The target is a leucine-rich repeat domain-containing protein from Thomasclavelia cocleata.

Target sequence: MYYPAADTDETYKIPNDVLEVGVYAFSRNPYLKKVYFSNDIITIKYRAFYDCKNLKEVRLSNNLTDIDEYVFVYCEKLAVVIPKSVKNIGEHSFFGCERLYVYESSGVLGELESGFLNADYTIINEQIDETTSIQID

Starting nanobody, numbered sequentially along the chain: QVQLVETGGGLVQPGGSLKLSCAASGSISSFFFLGWYRQAPGKQRELVATMIDGRPSSSEDSVKGRFTISRDNAKNTVYLQMNSLKPEDTAVYYCNAQRGRSSDPSYWGQGTQVTVSS

Predicted structure:
Amino acid sequence: MYYPAADTDETYKIPNDVLEVGVYAFSRNPYLKKVYFSNDIITIKYRAFYDCKNLKEVRLSNNLTDIDEYVFVYCEKLAVVIPKSVKNIGEHSFFGCERLYVYESSGVLGELESGFLNADYTIINEQIDETTSIQID
Amino acid sequence: QVQLVETGGGLVQPGGSLKLSCAASGSISSFFFLGWYRQAPGKQRELVATMIDGRPSSSEDSVKGRFTISRDNAKNTVYLQMNSLKPEDTAVYYCNAQRGRSSDPSYWGQGTQVTVSS
Repeated sequence: MYYPAADTDETYKIPNDVLEVGVYAFSRNPYLKKVYFSNDIITIKYRAFYDCKNLKEVRLSNNLTDIDEYVFVYCEKLAVVIPKSVKNIGEHSFFGCERLYVYESSGVLGELESGFLNADYTIINEQIDETTSIQID
Repeated sequence: QVQLVETGGGLVQPGGSLKLSCAASGSISSFFFLGWYRQAPGKQRELVATMIDGRPSSSEDSVKGRFTISRDNAKNTVYLQMNSLKPEDTAVYYCNAQRGRSSDPSYWGQGTQVTVSS
């Protein structure tokens, strides 16, 4: 349910066999700059990365389906690509994020276009897949 | 249960200012989200200002820099200061409060009319 904290880590790799990132799991963490998901993770829960001020990069699970409400609120340094597998994004989950990337074929693109998430985003080409990194600096 | 009641709407000339109030029947300090929406005739309701975890922001480009959300926890009241009003700001304005989870009730006021006209 919750990630057991390594409180001062700047880079953290979420272990295999974790199915969800729990409620508040990394909330207000001031140290993390990079978080790598395993592909076992299906869900990111409410406020899991709320106000992670130094978080610059999250590499999300290729099997991620659900992002709850307010997950990345105020992650102002974050650059993130929404995986094609994501089917649901909770309200305001990317509020205060400026470098959100979404695939042209993404099922959640309509929600982003409507302004429901209140976030700026960039549509990326289908030729950029999970094995090809977008330069994030 | 929390009831929200908006006041402060009315007729104002272009370039004028109004301050809307949203009085809550209970504590507003526990709400993670406080927001002001507006709806003009024939249009969808749109978010114009928000306060998430006590941090205010304007959400609509057309109102950026002109509208400011604030609150007074002692009075259980949310405010919308609206400056440099334009005819396109004419709408019914609603306040909204949410505790943050999708399973929690969302509370809405009945709205207050703002009309910007000569």

All structures and outcomes here are computed predictions, and none has been tested by experiment.

## Variant 1: positions 32, 59 and 98

The starting nanobody, our reference, receives three changes: F to L at position 32, S to K at position 59 and Q to F at position 98. In CDR1, F32 rests against target R47, Y50 and Y70. S59 in CDR2 only grazes target N118, and Q98 in CDR3 lightly brushes target Y70 and E91.

Put simply, the combination is predicted to make the binder stick far less tightly. No reliable pose emerges, and no single change can be blamed. All three are dropped.

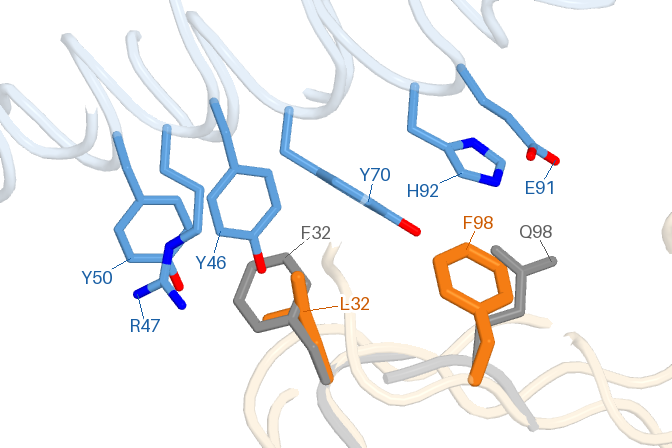
Positions 32 (F to L) and 98 (Q to F), overlaid on the reference pose near target R47, Y50, Y70 and E91, with old side chains gray, new ones orange and target residues blue. These views use one predicted model apiece and draw its polar contacts as dashes; only those that persist from model to model count as bonds in the text.

## Variant 2: position 53

The change is D to S at position 53 in CDR2. The aspartate forms a salt bridge with target R28, and both hydrogen-bonds to and leans on target Y50.

The computed verdict is a large loss, so D53 stays. The variant has no dependable pose. Serine is shorter and uncharged, which suggests that this arginine-bearing patch needs a carboxylate.

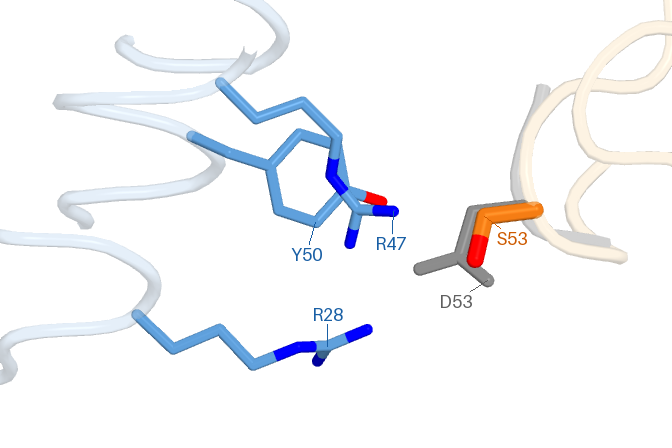
D to S at position 53, overlaid on the reference pose near target R28, R47 and Y50.

## Variant 3: position 32

Here F becomes I at position 32, replacing the ring that lies against target R47, Y50 and Y70.

Relative to the reference, the predicted association is about the same, and the change is not adopted. I32 keeps only the contact with target Y70, while binder D53 gains a salt bridge to target R47. The new pairing may offset the lost packing, so the ring appears dispensable.

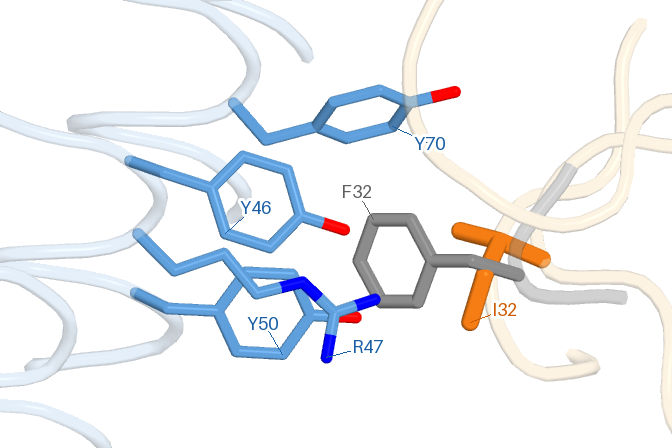
F to I at position 32, with target Y46, R47, Y50 and Y70.

## Variant 4: position 57

Next comes S to Y at position 57, where the CDR2 serine touches target F95.

In the prediction, the binder sticks about as tightly as before, and S57 is retained. The tyrosine also sits against target F95 but finds no new partner. There seems to be room for a ring without any reward for it.

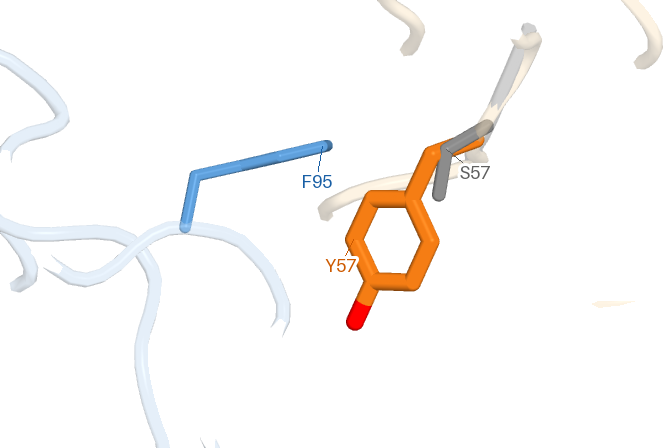
S to Y at position 57, with target F95.

## Variant 5: position 55

This variant changes R to I at position 55 in CDR2. The arginine makes a salt bridge with target D51, lies along target Y74 and hydrogen-bonds to it through the backbone. It also sits near the like charges of target R28 and K53.

The modelled result is a large loss, with no trustworthy pose, and R55 is kept. The salt bridge and the long side chain's packing probably outweigh any repulsion from those positive neighbours.

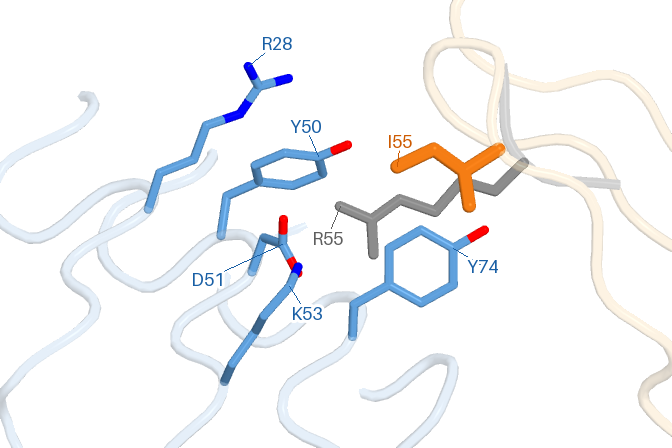
R to I at position 55, with target R28, D51, K53 and Y74.

## Variant 6: positions 52, 101 and 102

The changes are I to V at position 52, R to V at position 101 and S to T at position 102. I52 in CDR2 nestles among target Y70, Y74, H92 and F95, with a backbone hydrogen bond to Y74. In CDR3, R101 rests on target Y46, and S102 hydrogen-bonds to target E69 through both backbone and side chain.

Against the reference, the predicted association is much weaker, and the set is discarded. The model finds no convincing pose. Two contacting side chains shrink at once, but their effects cannot be separated from each other or from the threonine's.

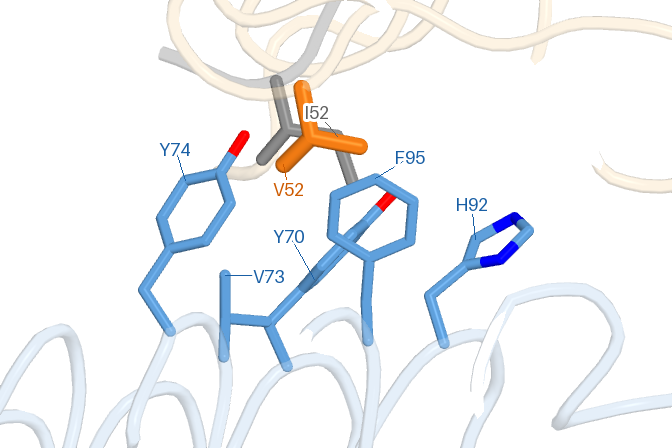
I to V at position 52, with target Y70, V73, Y74, H92 and F95.

## Variant 7: position 101

R becomes K at position 101, the CDR3 residue that rests on target Y46.

This is predicted to loosen the binder's hold, so the arginine remains. The pose becomes uncertain even though the charge is preserved. Arginine's flat guanidinium group may offer stacking or hydrogen bonding that lysine cannot match.

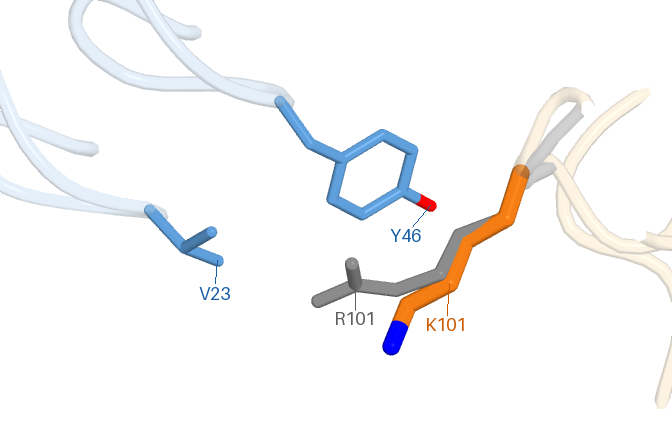
R to K at position 101, with target V23 and Y46.

## Variant 8: position 99

The change is R to Q at position 99 in CDR3, where the arginine only skims target Y46.

The computed verdict is a gain, and this variant becomes the reference. Q99 has no persistent contact with the target, so the contacts do not explain the improvement. Removing a positive charge from a loop that passes near target R47 is one possible reason.

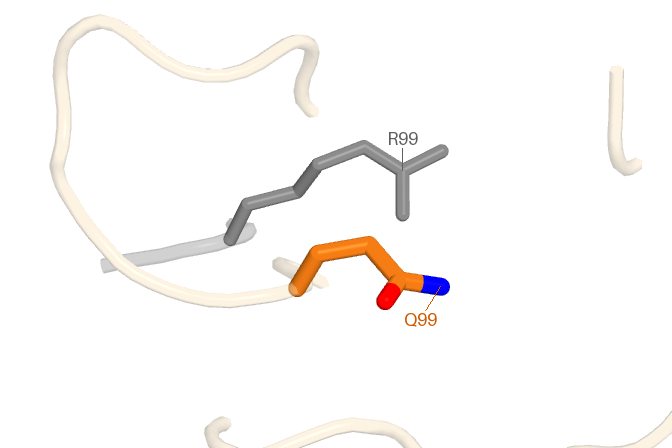
R to Q at position 99, with no target residue close enough to draw.

## Variant 9: positions 52, 100 and 101

This variant combines I to V at position 52, G to A at position 100 and R to L at position 101. I52 occupies its cluster of target rings, and G100 lightly touches target Y46, R47 and Y70. R101 lies on target Y46 and now also hydrogen-bonds to it through the backbone.

Compared with the reference, the modelled association weakens greatly, and none of the changes is kept. No reliable pose remains. As in variant 6, positions 52 and 101 change together, so we cannot judge valine at 52 alone.

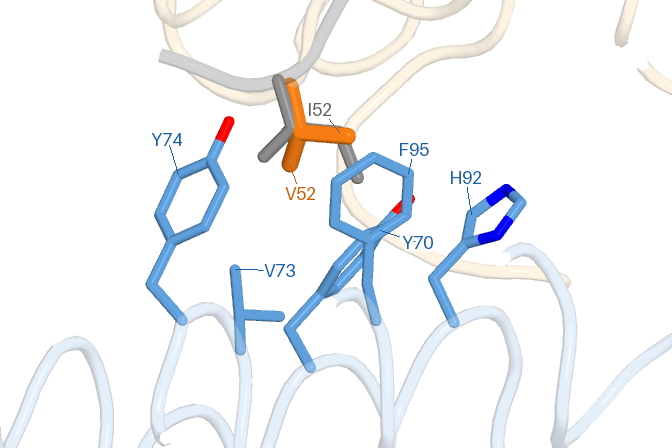
I to V at position 52, with target Y70, V73, Y74, H92 and F95.

## Variant 10: position 56

P becomes I at position 56, a CDR2 residue with no lasting target contact.

The binder is predicted to stick less tightly, and the change is set aside. Isoleucine makes no stable contact either, leaving the loss unexplained by the interface. Proline may help shape the loop in this reference.

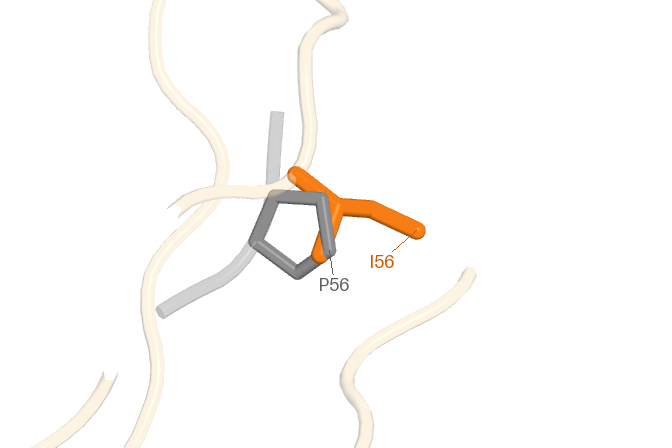
P to I at position 56, with no target residue close enough to draw.

## Variant 11: position 101

Now R to V at position 101 is tried alone. The arginine packs against target Y46 and makes a backbone hydrogen bond to it.

The prediction is a large loss, without a credible pose, and R101 stays. Valine has neither the reach nor the charge, and lysine also fell short, so arginine itself appears to matter. This change could account for much of the loss in variant 6.

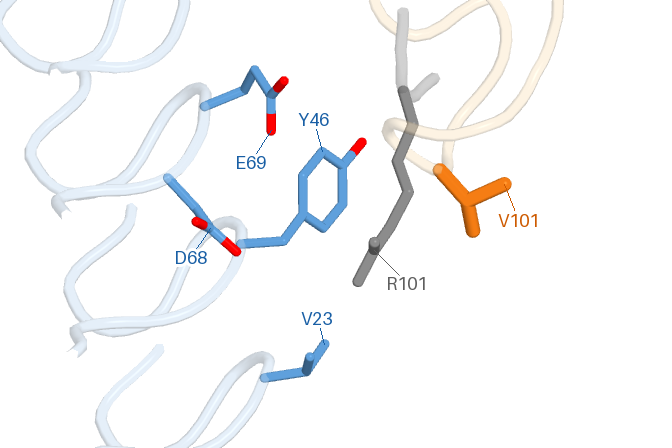
R to V at position 101, with target V23, Y46, D68 and E69.

## Variant 12: positions 32, 33 and 56

The changes are F to A at position 32, F to Y at position 33 and P to I at position 56. F32 covers target R47, Y50 and Y70, its CDR1 neighbour F33 leans on target H92, and P56 has no regular partner.

Relative to the reference, the predicted association strengthens, and all three changes are carried forward. The pose shifts: A32 only brushes target R47 and Y70, Y33 still meets target H92, and I56 grazes target Y74. Binder D53 trades its salt bridge with target R28 for one with R47, and binder R55 moves away from target K53. Binder I52 adds packing on target V73, and the backbone of binder S58 hydrogen-bonds to target E76.

A smaller residue at 32 may free target R47, as variant 3 also suggests. Still, the gain belongs to the set, especially since isoleucine at 56 was unfavorable alone.

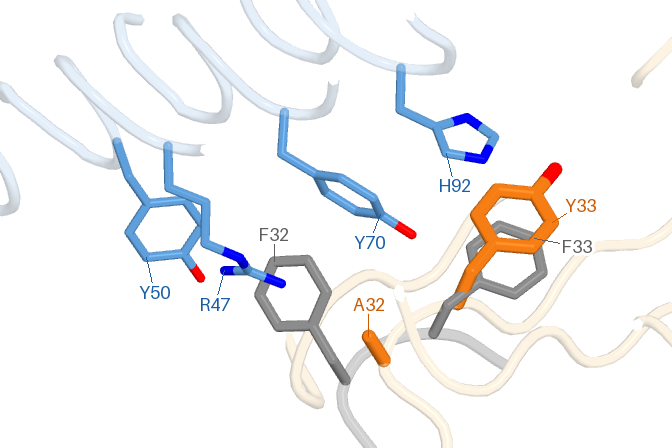
F to A at position 32 and F to Y at position 33, with target R47, Y50, Y70 and H92.

## Variant 13: position 59

S becomes R at position 59. In the current pose, this CDR2 serine makes only slight contact with target G96.

Put simply, the binder is expected to stick more tightly, and this variant becomes the reference. R59 hydrogen-bonds to the backbone of target E76 and packs against target E76, G96 and E98. Its length probably reaches surface that serine cannot, and its charge should suit the glutamates, although no salt bridge is seen.

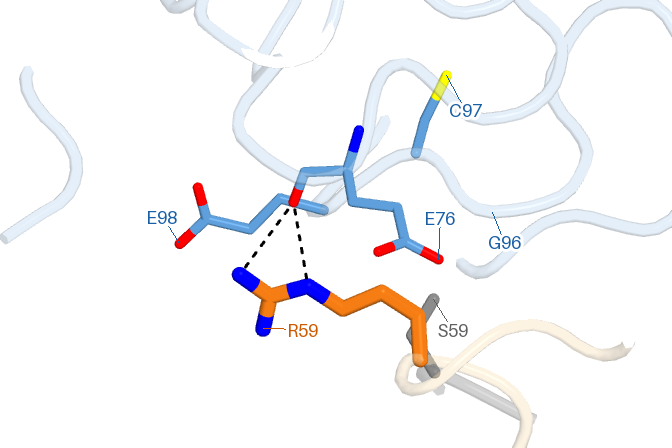
S to R at position 59, with target E76, G96, C97 and E98.

## Variant 14: position 50

The change is T to K at position 50 in CDR2. The threonine sits against target F95 and hydrogen-bonds to target N118.

The computed verdict is a large loss, so T50 stays. K50 contacts target Y70, H92 and F95 but lacks the bond to N118. Binder Y33, I52 and Q98 all lose their hold on target H92, and Y33 turns toward target Y46, R47 and Y70. The long side chain seems to displace its neighbours while bringing a charge among aromatic rings.

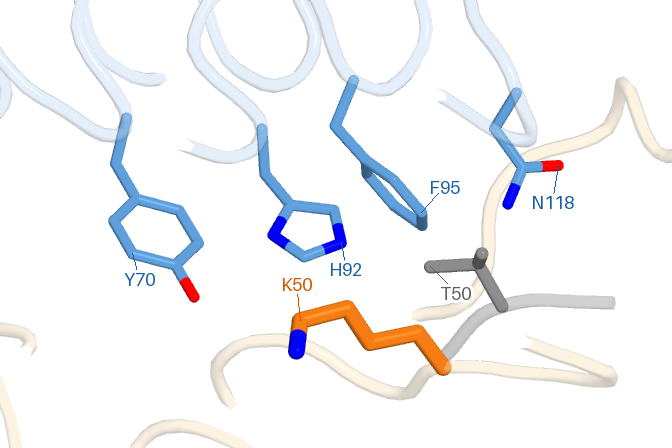
T to K at position 50, with target Y70, H92, F95 and N118.

## Variant 15: position 33

Y becomes N at position 33, replacing the CDR1 ring that leans on target H92.

Against the reference, the predicted association weakens, and Y33 is retained. N33 hydrogen-bonds to target Y70 and H92, but the ring packing disappears. So do the hydrogen bonds from binder Q98 to target H92 and from the binder G100 backbone to target Y70. The asparagine may simply compete with CDR3 for the same partners.

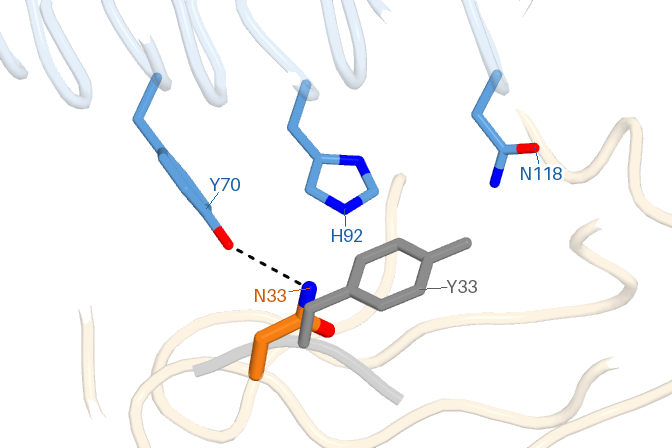
Y to N at position 33, with target Y70, H92 and N118.

## Variant 16: position 50

Here T becomes M at position 50, where threonine touches target F95 and hydrogen-bonds to target N118.

The binder is predicted to hold less tightly, and the change is not kept. M50 packs against target H92 and F95, but the N118 bond is gone, and binder Y33, I52 and Q98 again lose contact with target H92. Since uncharged methionine disrupts the same contacts as lysine, size and the missing hydroxyl are likely problems, with charge perhaps adding to lysine's larger penalty.

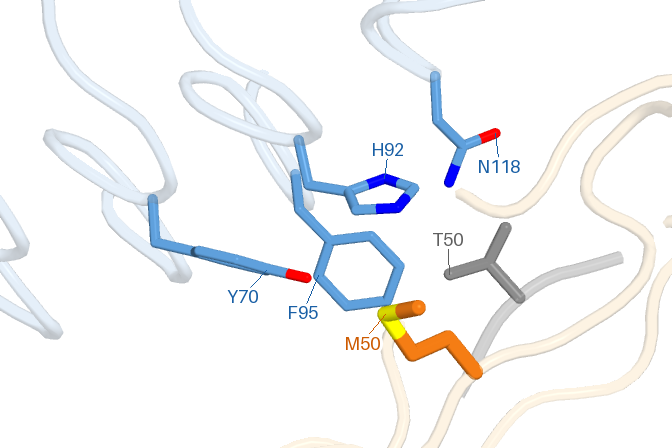
T to M at position 50, with target Y70, H92, F95 and N118.

## The resulting design

The best design is variant 13, carrying A32, Y33, I56, R59 and Q99. It is predicted to bind far better than the start, with moderate confidence in the modelled interface.

Final sequence: QVQLVETGGGLVQPGGSLKLSCAASGSISSFAYLGWYRQAPGKQRELVATMIDGRISSREDSVKGRFTISRDNAKNTVYLQMNSLKPEDTAVYYCNAQQGRSSDPSYWGQGTQVTVSS

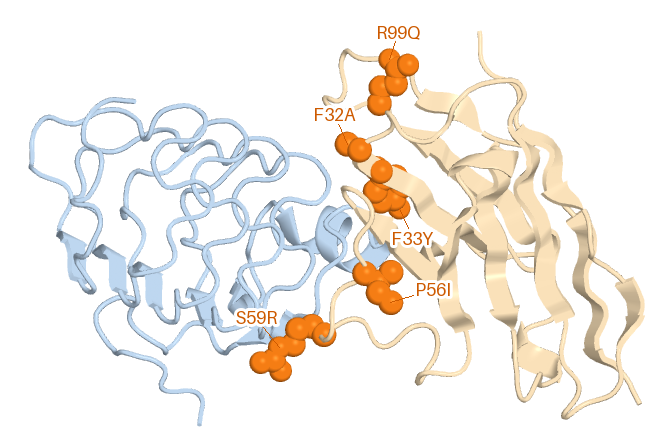
The whole final complex, with the target pale blue, the binder pale orange and side chains that differ from the start as orange spheres.

The predictions favor a binder that meets the target's aromatic loop residues with close packing and surrounds them with charged partners. CDR2 carries much of this interface. Binder I52 lies among target Y70, V73, Y74, H92 and F95, though it was never changed alone. Position 50 favors a small hydroxyl-bearing residue that reaches target N118, and position 33 favors a ring against target H92.

Around that core, the models favor an acid at binder position 53 for target R47, arginine at 55 for target D51 and Y74, and arginine at 59 beside target E76 and E98. In CDR3 they favor arginine at 101, which in the final model rests on target Y46 and forms salt bridges with target D68 and E69, while binder S102 hydrogen-bonds to E69. Glutamine is preferred to arginine at 99, position 32 can be small, and a ring at 57 adds no evident benefit.

The predictions disfavor removing the charge at 53 or 55, replacing R101 even with lysine, and putting long side chains at 50. New contacts around target H92 appear to be a poor trade when they displace those already there.